Tuning a minibinder against a cyanobacterial DUF2726 protein

The target is a DUF2726 domain-containing protein from Cyanobacteriota, or possibly one domain of it.

Target sequence: MSYAYNSEEFDFNSENDFIPNFENGEIINELEMIVMEIVEMILGDRFRYCPQVPLGVICSHSVGWLPNEIWKFWVNSRVDIALMKRGFKASRNAKLVIECQSHYHDSLEAQVRDRKKAKLLEKVGVPLIYVRSVETDRRFYRFYTPDANRDIFYNIINQDGRTELETFLTAIVTL

Starting minibinder, 63 residues: MPIRFTSEDEEAFRARLAEAARSSTIDSDDIRELARLFAAANPDAEVTEETILEELARMRRRR

Predicted complex (target, then binder):
């Protein structure tokens, strides 16, 4: 063992000043699960999905100093879904990031964080796509780019809708 | 003076709406254009992108 470990400091059965309340939580929410299932269906033969990936892993910084605000954002942020190529010998970097957006992303604070994340992903050349559910019709999901140059509602239950979405995402991941 | 669709313009608008309801994909720009056209014809109503999405969903359920 490379260092001495005090087991009493990590004793969850201790009668200390606090009562721990650890529970087995959910890794992803419902929209993220649906989007991962869609992506697995249309791209799963070529790509693996990786949920909840730290931004610092995707946007690597080799060495040197970062301004404190950039450093805090970089180490504390994550992406909802990252796709990497299947294959043992394939590159293990992210080829696409998909961010699942809820109505909570309409706040100004959320929009600022979204723009910072988009800027970092652009800096390292990783494409970014946003997804929203359509509350009025759950067969449809809105996929759009950060600059809104592509902003389409896709019927995921319909095969033509899935084929059009596959065409769109395939074009992005092969650029 | 209230601004109204002609009967031909209303028919064309309804045809565009019906086509969108049948489509497997819808460009967000088309939703916004439909909302602007509907709002111009109904200045007292608050018409948004969600208004058009709701109407499209209703049309899909009736078939």

The site on the target comprises a strand running from Asp151 to Asn155, a neighboring stretch from Val134 to Arg142 that is mostly loop, and the nearby Asn158, Asp160, Gly161 and Glu164. Binder residues 24 to 28 form backbone hydrogen bonds with the strand, while the binder's third helix lies against the loop. Throughout, residues numbered above 100 belong to the target and the rest to the binder.

All structures and outcomes here are computed, and none has been tested in the laboratory. Each variant makes one change to the working design, the best sequence found up to that point, and is compared with it.

1. L53F, in the binder's third helix, is computed to be favorable. Leu53 rests only on the target's Phe153, whereas Phe53 also reaches Val134, Asp137 and Phe140. The broad ring probably fills this largely nonpolar patch more completely. The binder's Glu50 gains contact with Val134 and Glu135, while Ser24 loses touch with Asn158 and Ala57 with Thr136. The change enters the working design.

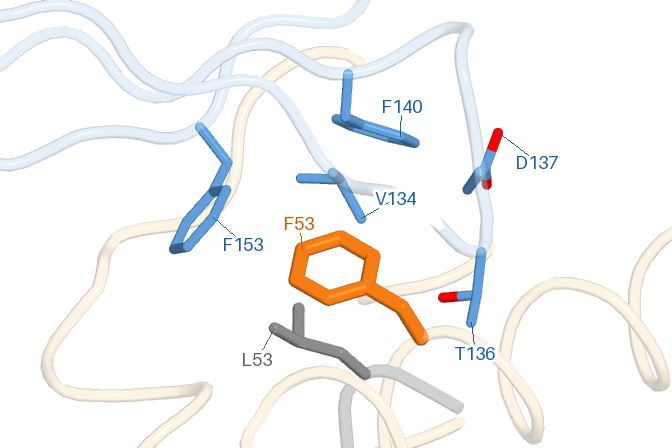
L53F beside Val134, Asp137, Phe140 and Phe153, with the old side chain in gray, the new one in orange and target residues in blue. Only one of the repeated predictions is pictured each time, with dashes for its possible hydrogen bonds; the discussion ignores those that don't recur across predictions.

2. S28L, in the second helix, is predicted to bind much more weakly. Like the serine, Leu28 forms a backbone hydrogen bond with the target's Asp151 and lies against Asp151 and Phe153. Elsewhere, Asp27 loses contact with Ile152 and Glu50 with Val134, but these small differences hardly explain so large a loss. Ser28 stays.

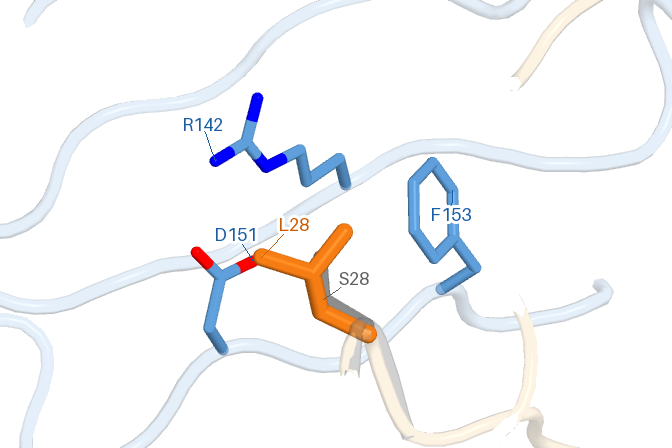
S28L with the target's Arg142, Asp151 and Phe153.

3. R32E, further along that helix, comes out far behind in the prediction. Arg32 sits near the target's like-charged Arg142, but in the working design it also forms a salt bridge with Asp151. With glutamate, the binder has no reliable placement. Any attraction to Arg142 may be outweighed by turning the salt bridge into a repulsion.

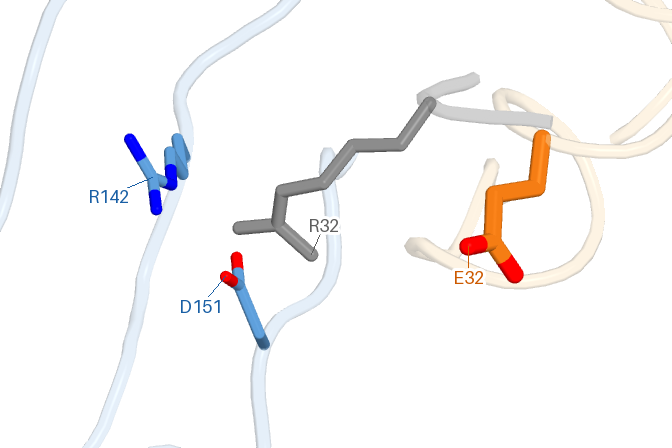
R32E with the target's Arg142 and Asp151.

4. With R60E, in the third helix, the modelled interface improves. Arg60 forms a salt bridge with the target's Asp137 and touches Phe140, but presses against the positively charged Arg139. Glu60 gives up the first two partners and forms a salt bridge with Arg139, so a likely repulsion becomes an attraction. The binder's Glu54 also gains a hydrogen bond to Thr136, Ala57 meets Asp137, and Arg32 is no longer close to Arg142. The change is carried forward.

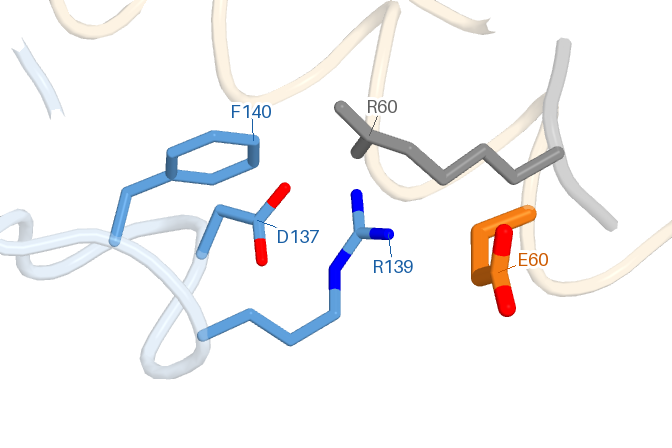
R60E with the target's Asp137, Arg139 and Phe140.

5. S24Y, in the loop before the binder's strand, brings a large predicted loss. Ser24 forms a backbone hydrogen bond with the target's Asn155 and sits against Asp160, but the tyrosine variant cannot be positioned with confidence. A bulky ring may not fit where the two backbones come so close.

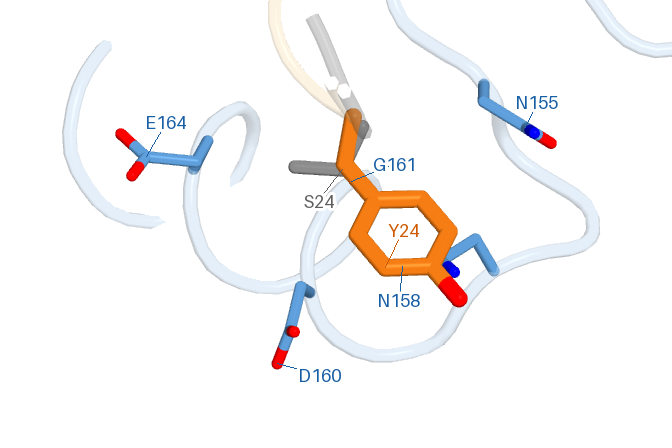
S24Y laid onto the earlier design's pose, near the target's Asn155, Asn158 and Asp160.

6. D27M, in the binder's strand, leaves the prediction essentially unchanged. Both aspartate and methionine only graze the target's Asp151 and Ile152, which suggests that this side chain contributes little. The binder's Arg32 again lies near Arg142. The working design keeps Asp27.

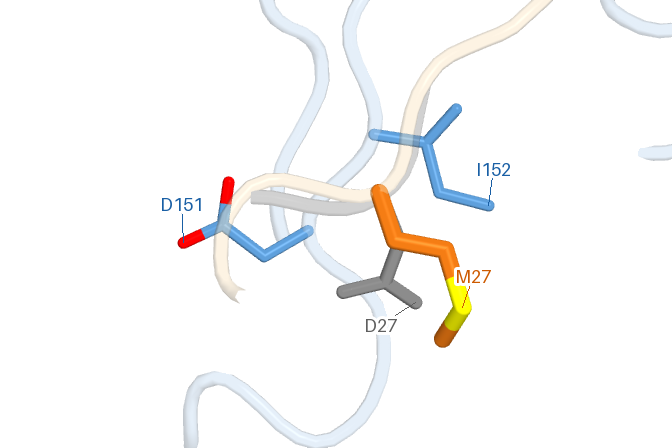
D27M with the target's Asp151 and Ile152.

7. F53V is computed to be strongly unfavorable. Phe53 spans the target's Val134, Asp137, Phe140 and Phe153, and with valine no dependable binding arrangement emerges. Valine is nonpolar too, but probably too short to reach across the patch.

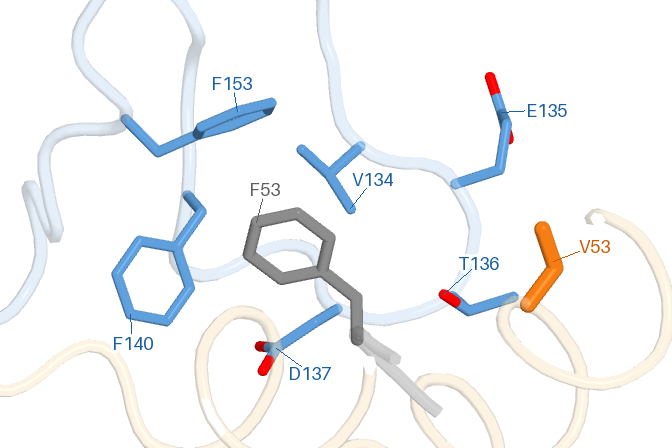
F53V laid onto the earlier design's pose, near the target's Val134, Asp137, Phe140 and Phe153.

8. F53M also falls far behind in the prediction. Methionine is longer than valine, yet the binder's placement is again uncertain. Its thin, flexible chain may be a poor substitute for a rigid ring against the target's Phe140 and Phe153. Since the starting design docks with leucine here, a ring is not essential, and shape seems to matter as well as size.

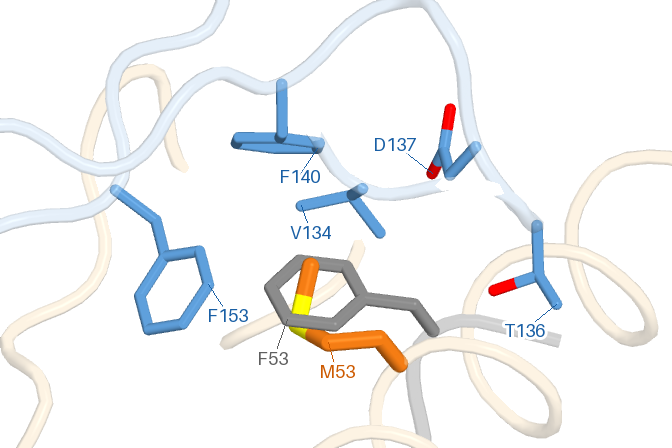
F53M with the target's Val134, Asp137, Phe140 and Phe153.

9. With F53Y, the modelled interface deteriorates sharply. Tyrosine adds only a hydroxyl to the ring that rests on the target's Val134, Phe140 and Phe153, yet the complex becomes unreliable. That hydroxyl may be crowded, or buried without a hydrogen bond partner. Phe53 remains.

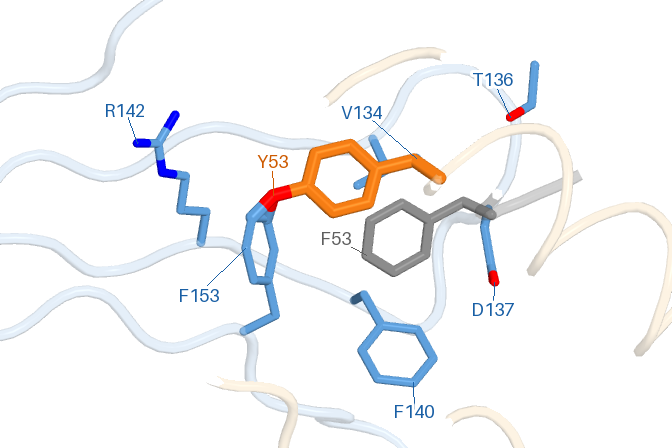
F53Y with the target's Val134, Asp137, Phe140, Arg142 and Phe153.

10. I26R, in the binder's strand, is predicted to bind far more weakly. Ile26 leans on the target's Phe140 while its backbone hydrogen bonds with that of Phe153. The arginine variant finds no well-defined position, plausibly because it brings a charge into a nonpolar contact and replaces a residue well suited to strands.

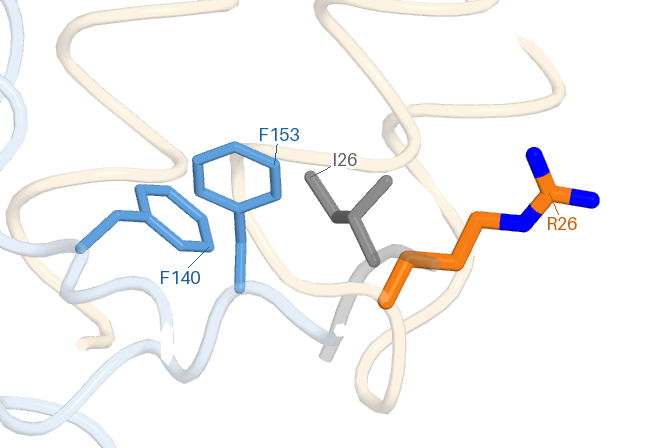
I26R laid onto the earlier design's pose, near the target's Phe140 and Phe153.

11. S28D gives a large predicted loss. Ser28 lies against the target's Asp151 and is hydrogen bonded to it through the backbone, whereas the aspartate variant cannot be docked convincingly. Placing a negative charge directly beside Asp151 is the likely difficulty.

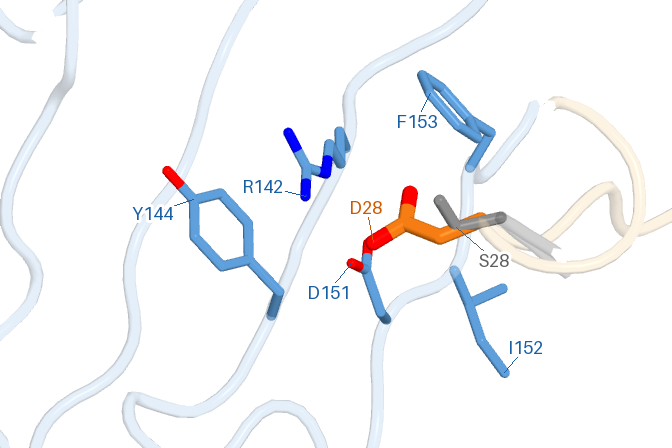
S28D laid onto the earlier design's pose, near the target's Arg142, Asp151 and Phe153.

12. T25E, in the binder's strand, is computed to be highly unfavorable. Thr25 nestles against the target's Ile152, Tyr154 and Glu164, while Glu25 has no lasting partner. The binder shifts position, and its Glu50 and Glu54 lose contacts with the loop from Val134 to Thr136. Repulsion from Glu164 and the loss of threonine's compact, branched shape could both contribute.

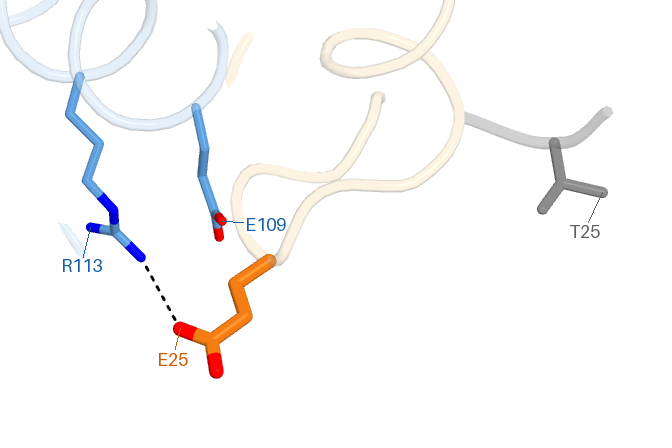
T25E with the old binder laid onto the new pose, near the target's Glu109 and Arg113.

13. D27L comes out about level in the prediction. Leu27 makes firmer contact with the target's Ile152 than the aspartate does, Ser28 touches Phe153, and Arg32 sits near Arg142. As with methionine, a nonpolar side chain here brings no clear benefit, so an added contact need not mean a better design. Asp27 is retained.

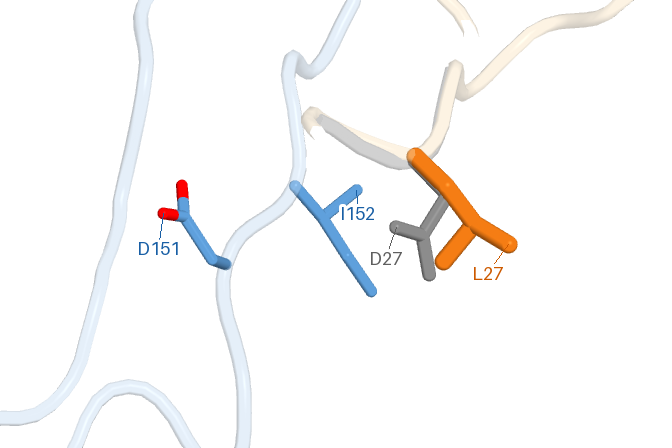
D27L with the target's Asp151 and Ile152.

14. L56D, in the third helix, makes the modelled interface deteriorate severely. Leu56 only brushes the target's Asp137 and Arg139, yet with aspartate the binder's position is in doubt. Such light contacts do not account for the result. Aspartate might destabilize the helix or the binder's own packing, or be repelled by Asp137.

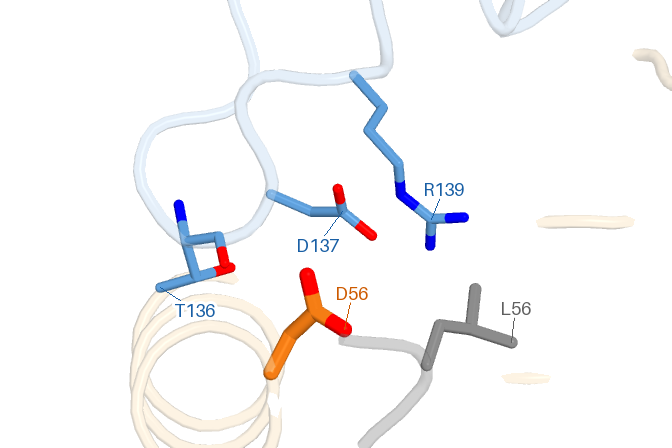
L56D laid onto the earlier design's pose, near the target's Thr136, Asp137 and Arg139.

15. I26K lands far behind in the prediction. As with arginine, a long, positively charged side chain replaces the isoleucine that rests on the target's Phe140, and no trustworthy complex results. The two variants together suggest that this position needs a nonpolar residue.

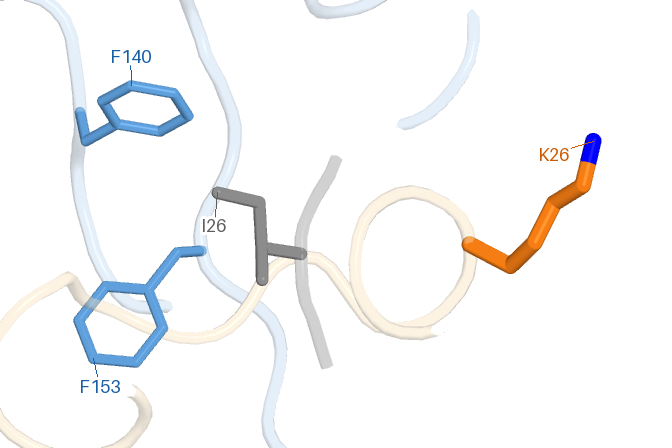
I26K laid onto the earlier design's pose, near the target's Phe140 and Phe153.

16. S28I is predicted to bind more tightly. Ile28 preserves the backbone hydrogen bond and packing with the target's Asp151 and adds contact with Phe153, although Arg32 is once more near Arg142. Leucine touched the same residues in an earlier working design and fared much worse, so nonpolar character alone is not the explanation. Isoleucine branches closer to the backbone and may fit this space better, though the contacts cannot confirm that. The change joins the working design.

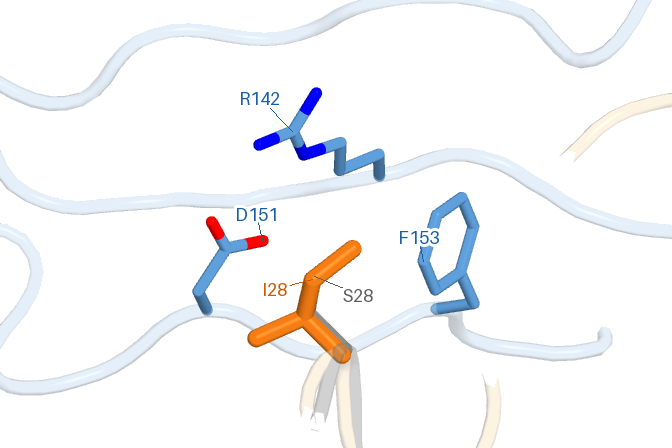
S28I with the target's Arg142, Asp151 and Phe153.

17. T25S is a large predicted loss. Serine keeps the hydroxyl but lacks the methyl group of Thr25, which sits against the target's Ile152, Tyr154 and Glu164, and the binder no longer settles into a clear position. Since this loss involves no change in charge, it and the glutamate result both point to threonine's shape, which may aid packing and support the strand.

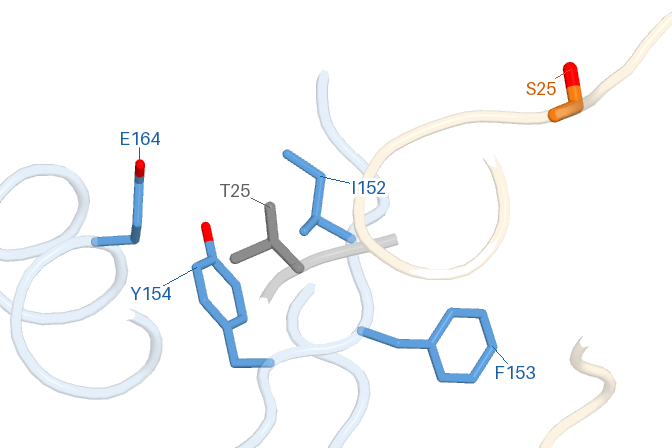
T25S laid onto the earlier design's pose, near the target's Ile152, Tyr154 and Glu164.

18. A21T, in the first helix, is computed to be unfavorable. Neither alanine nor threonine makes persistent contact with the target, and the only gain is between the binder's Glu54 and the target's Thr136. The contacts do not explain the loss, though threonine generally suits helices less well than alanine. Ala21 stays.

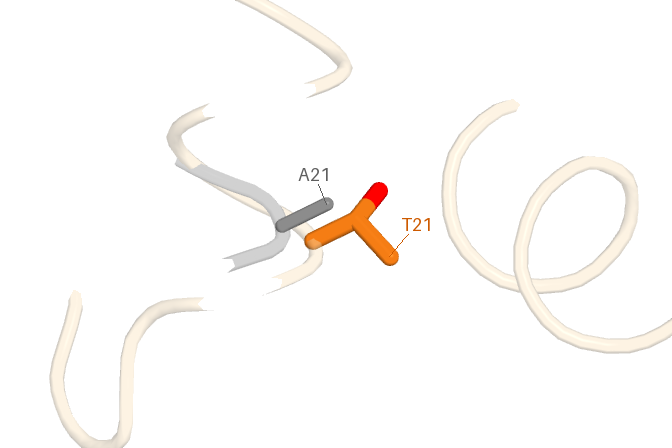
A21T, with no target residue close enough to be drawn.

The best design overall is variant 16, which combines L53F, R60E and S28I. It comes out far ahead of the starting design in the prediction, and its interface is modelled with confidence.

Final sequence: MPIRFTSEDEEAFRARLAEAARSSTIDIDDIRELARLFAAANPDAEVTEETIFEELARMERRR

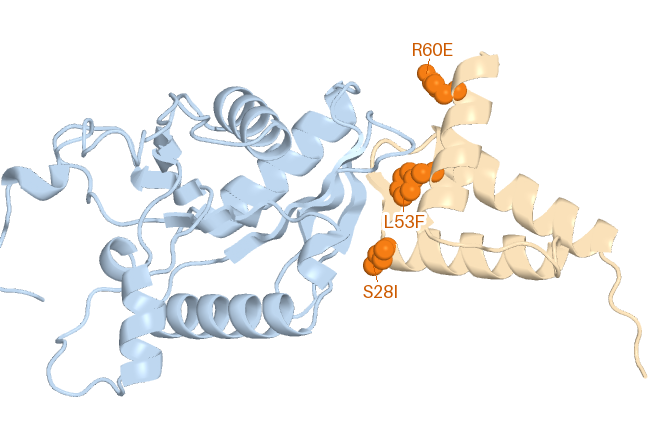
The final complex, with the target in pale blue, the binder in pale orange and the side chains that differ from the start as orange spheres.

Against this target, the predictions favor a binder that pairs its backbone with the strand from Asp151 to Asn155 and covers Phe140 and Phe153 with well-fitted nonpolar side chains. Along that strand, they favor a small serine at binder position 24, threonine at 25, and isoleucine at 26 and 28, with Ile31 also resting on Phe153. Position 27 accepts aspartate, methionine or leucine about equally. From the third helix, phenylalanine at 53 is the best fit tried for the nonpolar patch, glutamate at 60 complements the target's Arg139, and Glu50 hydrogen bonds with the loop at Glu135 and Thr136.

The predictions disfavor bulky tyrosine at 24, positive charge at 26, and acidic residues at 25, 28, 32 or 56, all of which lie near acidic target residues. Arg32 and Ala21 are better left in place than given the replacements tried. Chemical resemblance is also a poor guide here: serine for threonine at 25, leucine at 28, and tyrosine, methionine or valine at 53 all bring large predicted losses.